Mutating a minibinder against a DUF4595 domain protein

The site on this target, a DUF4595 domain-containing protein from Bacteroidota, posed a problem of mixed chemistry. Lysines and arginines lay among acidic, amide and aromatic side chains, many of them on loops. An 85-residue minibinder had to fit that uneven surface while satisfying the polar groups it covered. All structures and binding outcomes here were computed, and only experiments could confirm them.

Target sequence: MRTIILLTLFAFPFLVHGQSKKDAKKNKVKSATVVQINHSDEGENRFKESYIEFDKQGNTVLEIEYSKDGSIKNKTTAKYDAYENRIEETYFNSKDNAIIKRTFKYNANNDRIEETESKDDVFIKKTTFNYDVKGLKTNKKIYNKSESLKSEKKWSYEYYN

Starting binder sequence: MTLKELADELGLEEFAAQVSSEVDKDQYDLKYLKTTYDPDDKDDYTEEFELTNVKTGETAEVYAPAGVSSRAFFQKVLKAIKEMQ

Structure prediction before any mutation:
């Protein structure tokens, strides 16, 4: 469909095995489980490798990758508004053993105008964006954990007549 | 791709029918052009598309910043079409 950089919730392309939002919605898939089975001379070894849940619109709301011992290696969640904009996501990685939470706000054109990030419920940073009437980004501001403006980028555009 | 094909690819056939009854979905073509990234933030990108009225040859640009939903993107295309009319 489109060229995208994968977000955390799409870090498991093998988990879906080519399934898309369209396929999950069309087939009314609520969840999918992947079990890995390793065969050897000693018999078989099996473990749940991954689990994914979808809402009724085919949007991913939960992804879990497991370690062989059954513990969670990676876990992501997402929430959506009525326009299917992602308004919240969480990410857990067992190596870092922390929960990253991001929240998002959108303008009337459904362009993302604010992102916040927290780690284990402690605010880390906020990023805001502005857009012109053409939908081109004109401003980006990053606020540090003390909510002070850390940096700002501005875009100016020239057009041919 | 046509708007009908786009709605089908995005799983939005019902939504498209509800919000675009006044638009001939086969009269417009959408073409991906490029993605532009913030060099300091790979998750901050914008996809650019060219919308063409195949009857008149008129074009418009549609921008999709990172995080835009399928429904929101479809609405942006419809807005661009209405502004061409």
């Amino acid at each position: 469909m489109r060229t995208i950089i994968l977000l955390t919730l799409f870090a498991f392309p093998f988990l879906v095995h080519g399934q898309s939002k369209k396929d999950a919605k069309k087939n009314k898939v609520k969840s999918a489980t992947v079990v890995q089975i390793n065969h050897s001379d000693e018999g078989e070894n099996r473990f749940k490798e991954s689990y994914i849940e979808f809402d009724k619109q085919g949007n991913t709301v939960l992804e879990i990758e497991y370690s062989k011992d059954g513990s969670i290696k990676n876990k992501t969640t997402a929430k959506y508004d009525a326009y299917e904009n992602r308004i919240e996501e969480t990410y857990f990685n067992s190596k870092d053993n922390a929960i990253i939470k991001r929240t998002f706000k959108y303008n009337a054109n459904n362009d993302r105008i604010e992102e916040t990030e927290s780690k284990d419920d402690v605010f880390i940073k906020k990023t805001t964006f502005n857009y012109d009437v053409k939908g081109l980004k004109t401003n980006k501001k990053i606020y540090n954990k003390s909510e002070s403006l850390k940096s700002e980028k501005k875009w100016s555009y020239e057009y041919y007549n | 791709m046509t708007l009908k094909e786009l709605a089908d690819e995005l799983g939005l056939e019902e939504f498209a029918a509800q919000v675009s009854s006044e638009v001939d979905k086969d009269q417009y073509d959408l073409k991906y052009l490029k993605t532009t990234y913030d060099p300091d933030d790979k998750d901050d990108y914008t996809e650019e598309f060219e919308l063409t009225n195949v009857k008149t040859g008129e074009t418009a640009e549609v921008y999709a910043p990172a995080g835009v939903s399928s429904r929101a993107f479809f609405q942006k295309v419809l807005k661009a079409i209405k502004e061409m009319q």

In the starting model, the binder's D38, D40, D41 and D44 formed an acidic loop facing target K137, K140 and K153. Binder S69 and the third helix, just after it, met the target loops around E84 and N110. Each trial mutated the parent, meaning the best binder so far, and was judged against it.

The first trial made D40E+S69K. Binder D40 had formed a salt bridge with target K153, while S69 had hydrogen-bonded to target N85 and the Y83 backbone. The predicted outcome was a decline in binding, so the parent stayed. The binder shifted, and E40 kept the salt bridge, but K69 lost the serine's bonds and approached target R86. Repulsion between those positive charges was a plausible cause.

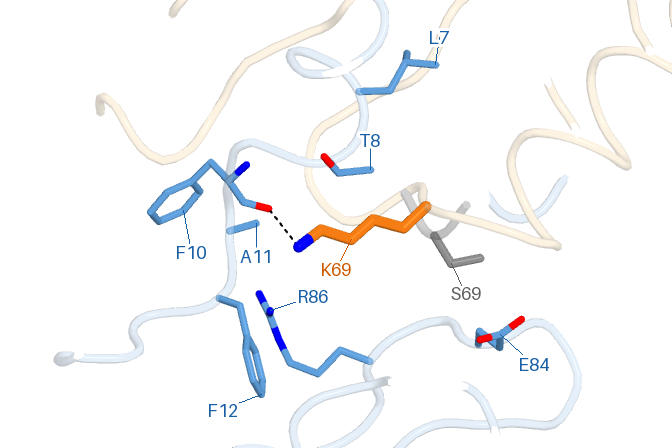
S69K near target E84 and R86, with the old side chain gray, the new one orange and target residues blue. Each close-up shows one of several predicted models, with close polar atoms joined by dashes; the description keeps to bonds found in a majority of the models.

Next came D38Y+D40Q+V68E. The two loop aspartates had paired with target K153, D38 also with K140, and V68 had grazed target N110. Calculations indicated that the set strongly disfavored complex formation, and it was dropped. No reliable placement of the binder emerged. Removing charges that complemented the lysines may have hurt, though the new glutamate could also have contributed.

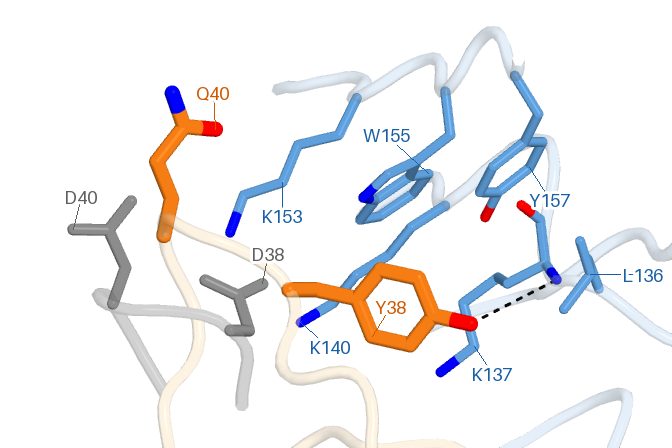
D38Y and D40Q near target K137, K140 and K153.

D44Y+S69L replaced an aspartate that bridged target K137 and K140 and the serine bonded to target N85. The reading was a probable large loss of affinity, and neither was kept. The model could not settle on a bound arrangement. Both mutations put greasy bulk where small polar groups had found partners, a likely mismatch.

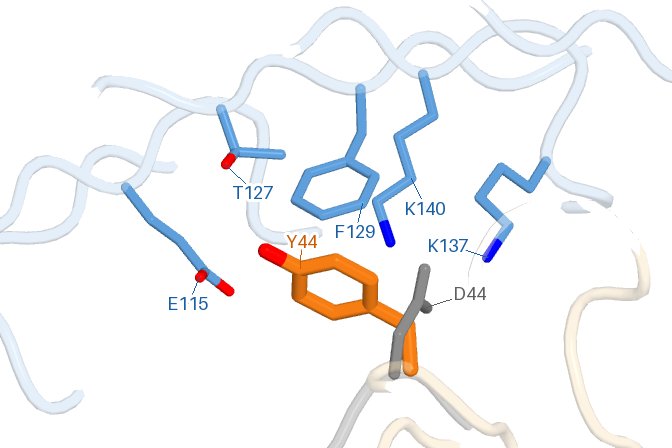
D44Y, laid onto the earlier design's pose, near target F129, K137 and K140.

In Y45F+A72F, the tyrosine had no lasting target contact, whereas the alanine, in the third helix, rested against target N110. Binding was predicted to be greatly weakened, and the pair was discarded. The complex was too uncertain to inspect, but a phenyl ring may not have fitted the space a methyl group had occupied.

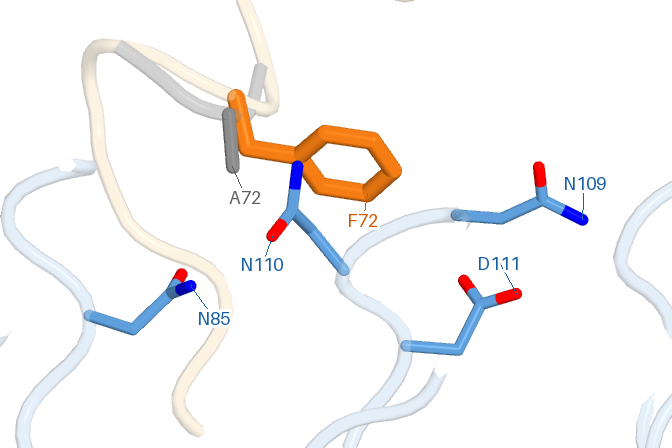
A72F near target N85, N109 and N110.

Y37L+R71T+Q75I followed. Binder Y37 had no regular partner, R71 had engaged target E84 and the A82 backbone, and Q75 had brushed target Y83 and N110. Expected binding was on par with the parent, which was retained. In a shifted complex, T71 hydrogen-bonded to E84, and both T71 and I75 lay against Y83. These gains perhaps offset the lost salt bridge and lost packing on target F129 and Y131.

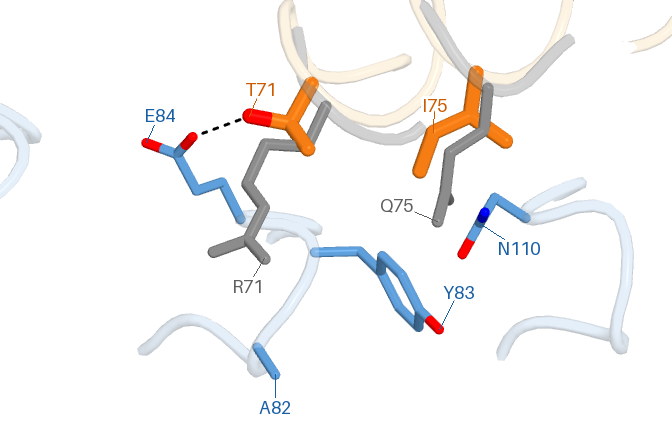
R71T and Q75I near target Y83, E84 and N110.

Y37I+K79R changed the same tyrosine and a helix lysine that hydrogen-bonded to target N109. The predicted outlook was neutral, so neither advanced. I37 found no partner, while R79 kept the bond and added packing on N109 as the binder shifted. One long hydrogen-bond donor apparently served about as well as another.

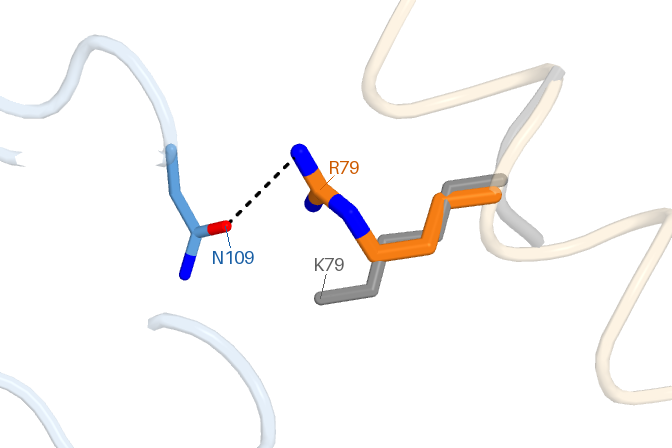
K79R beside target N109.

V68G+R71K altered the loop valine that skimmed target N110 and the arginine paired with target E84. The predicted outcome was an improvement, and this became the parent. K71 preserved the salt bridge, and G68 made only light contacts. The binder repositioned, gaining hydrogen bonds from its G67 backbone to target Y106 and its S69 backbone to target N85. Glycine's flexibility may have let the loop settle, although the mutations were not tested separately.

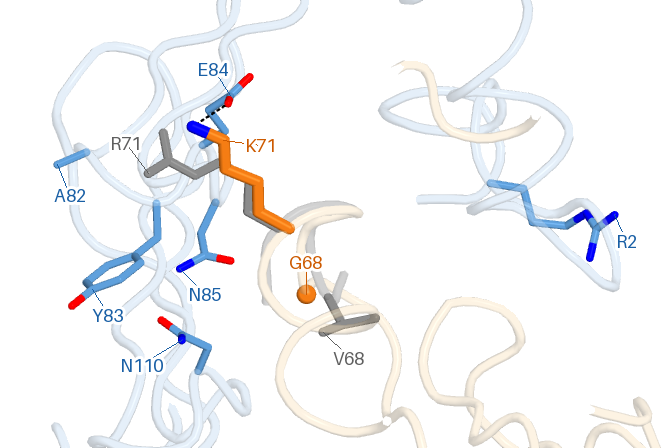
R71K and V68G near target Y83, E84, N85 and N110.

In that parent, strand residues E47 and Y63 lay against target P13 and L136, respectively, and K79 just reached target N109. Calculations indicated that E47S+Y63E+K79Q strongly disfavored binding, so it was set aside. No dependable complex resulted. Shortening one packing side chain and placing charge beside a leucine could each have been costly.

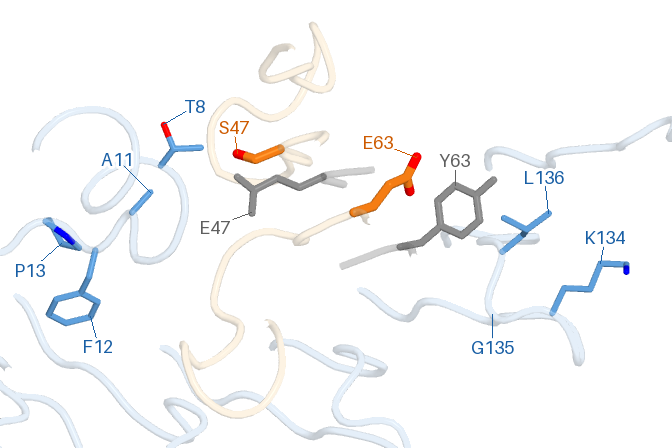
E47S and Y63E near target P13, G135 and L136.

K42Y+D44Y+Y63K exchanged a loop lysine close to target R2, the aspartate bridging target K137 and K140, and the tyrosine on target L136. The estimate was a probable steep loss of affinity, and the parent stood. The binder's position was unresolved. Tyrosine at 44 and charge at 63 had each now appeared in two failed sets, which cast suspicion on both without isolating either.

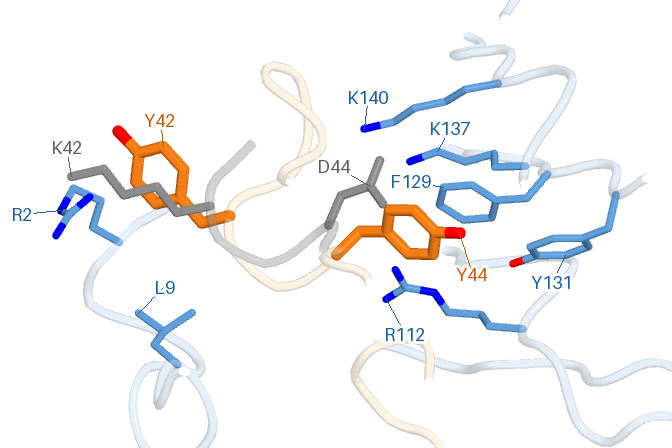
K42Y and D44Y, laid onto the earlier design's pose, near target R2, K137 and K140.

A64F+Q75A changed a strand alanine touching target F14 and the helix glutamine at the edge of target Y83. Binding was predicted to be improved, and both were carried forward. F64 had no persistent target contact, and A75 only brushed Y83, so their own contacts did not explain the result. A subtle adjustment may have helped, since the binder's Y32, G67 and K76 gained contacts with target A11, R112 and N109, respectively.

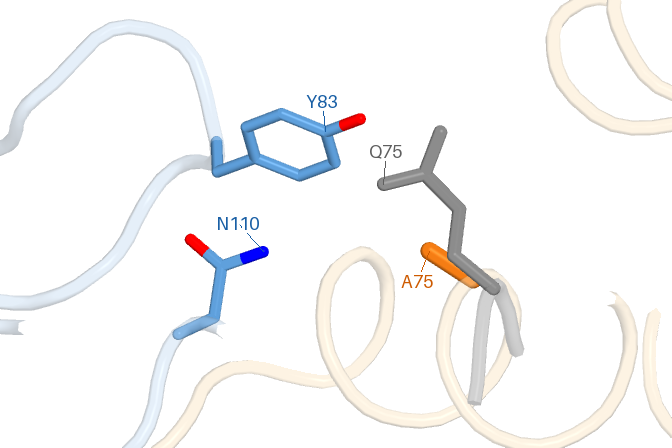
Q75A near target Y83 and N110.

D43R+S69G+S70P came next. Binder D43 and S70 had lacked stable partners, while S69 had bonded to target Y83 and N85. Expected binding was stronger, making this the new parent. R43 formed salt bridges with target E115 and E117, despite nearby target R102 and K125. G69 kept a backbone bond to N85, and P70 nestled against target K21 and E84, although binder K71 lost its salt bridge. Reaching an unused acidic patch probably helped, as might proline's rigidity at the start of the helix.

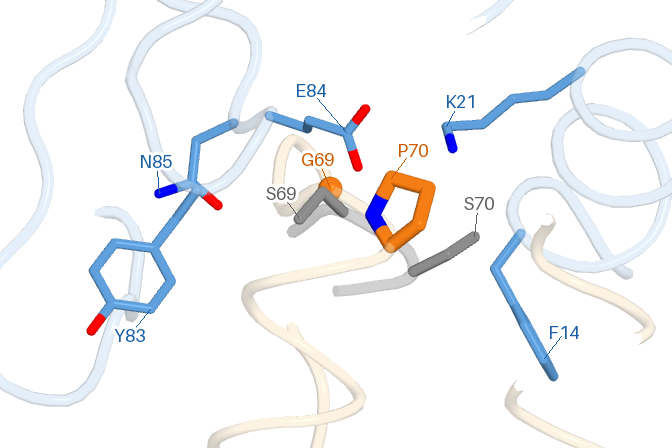
S69G and S70P near target K21, E84 and N85.

L6T+A66P replaced a first-helix leucine and a loop alanine that lightly touched target F14 and R112, respectively. The computed outlook was neutral, and the parent was kept. T6 lost contact, while the P66 backbone bonded to R112. The binder shifted, and its D44 lost a salt bridge to that same arginine, suggesting that contacts had merely been traded.

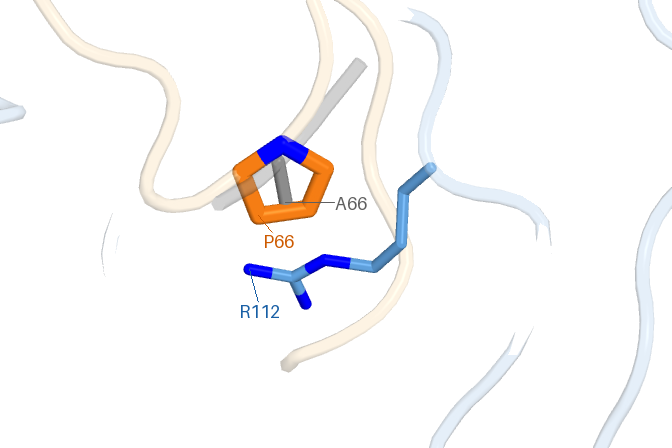
A66P beside target R112.

F49L+G69A+K76E altered a strand phenylalanine on target F14, the glycine bonded to target N85, and a lysine engaging target D111 and the N109 backbone. The predicted outcome was a severe decline, and the set was rejected. No trustworthy complex was obtained. Glutamate facing D111 was an obvious suspect, but lost aromatic packing or a less flexible loop could also have mattered.

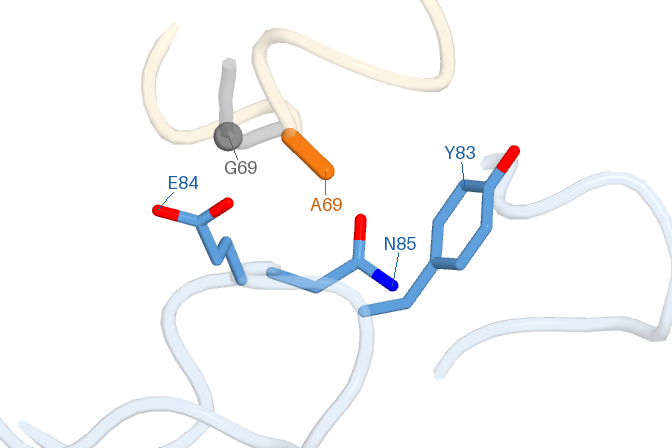
G69A near target Y83, E84 and N85.

R43W+P65L+K79L replaced the arginine paired with target E115 and E117, a proline against target D111 and Y131, and the lysine grazing target N109. Calculations indicated that this disfavored complex formation, so it was not adopted. L65 kept the proline's partners, but W43 and L79 had none. Losing the arginine's salt bridges seemed the likeliest cost.

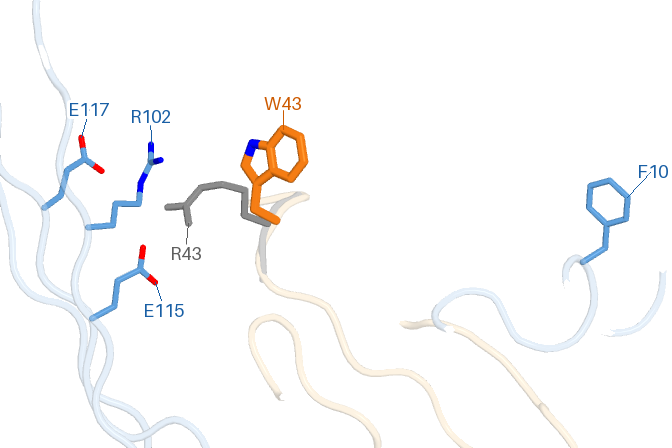
R43W near target R102, E115 and E117.

P65S+A72V changed that proline again, along with the alanine that sat on target N110 and shared a backbone hydrogen bond with target Y83. The reading was a probable large drop in affinity, leaving the parent in place. S65 scarcely reached target Y131, and V72 touched Y83 and N110 but lost the backbone bond. As with phenylalanine earlier, extra bulk at 72 may have prevented a close approach, though weaker packing at 65 could have shared the blame.

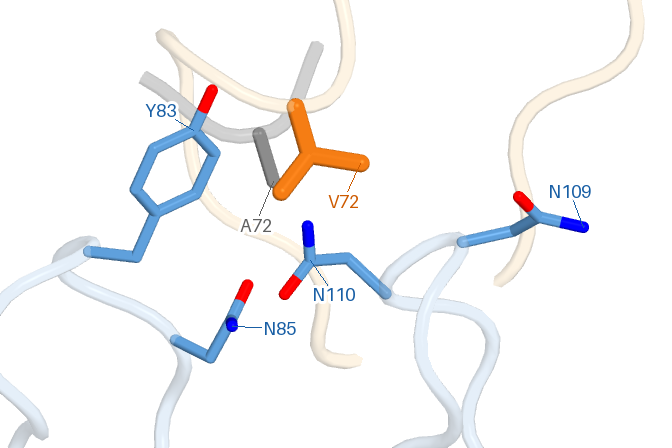
A72V near target Y83, N85 and N110.

In R43V+D44N+P70D, the arginine had paired with target E115 and E117, the aspartate with target R112, K137 and K140, and the proline had touched target K21 and E84. Binding was predicted to be weakened, and none was kept. In the shifted complex, V43 only grazed target R102, N44 hydrogen-bonded to E115, and D70 paired with K21. The new bonds apparently could not replace the loop's lost salt bridges.

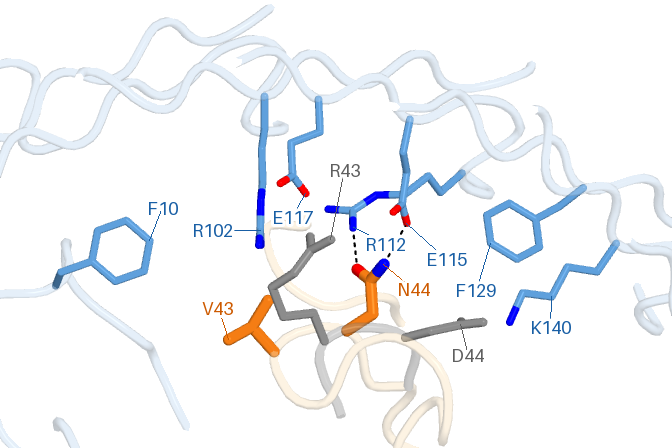
R43V and D44N near target R112, E115, E117 and K140.

The best design carried D43R+A64F+V68G+S69G+S70P+R71K+Q75A. It was predicted to bind far better than the start, with a confidently modelled interface.

Final binder sequence: MTLKELADELGLEEFAAQVSSEVDKDQYDLKYLKTTYDPDDKRDYTEEFELTNVKTGETAEVYFPAGGGPKAFFAKVLKAIKEMQ

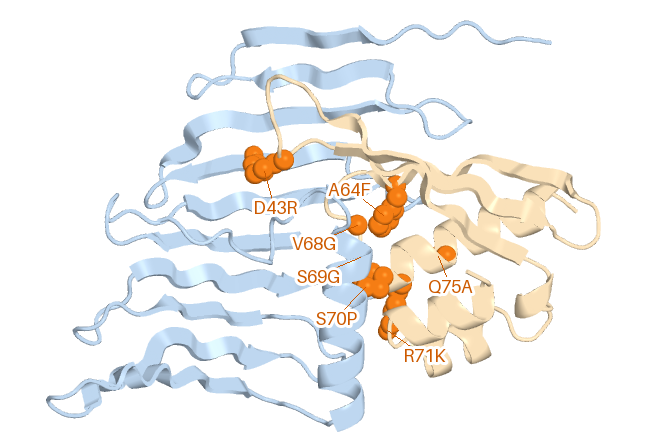
The final complex, with the target pale blue, the binder pale orange and side chains that differ from the start as orange spheres.

Since mutations always came in groups, the lessons for single positions remained inferences. The predictions favored a binder loop matched to the local charges: acids at 38, 40, 41 and 44 for target R112, K137, K140 and K153, and arginine at 43 for target E115 and E117. They favored glycines at 68 and 69, proline at 70 and alanine at 72, which seemed to let the binder's backbone bond to target Y83, N85, R86 and Y106.

Around that polar core, the favored binder kept F49 on target F14, Y63 on target L136, P65 on target Y131 and K76 beside target D111, while positions 37, 71, 75 and 79 tolerated some variation. The predictions argued against neutralizing the charged loop, adding bulk at 69 or 72, putting charge at 63, or facing target D111 with another acid.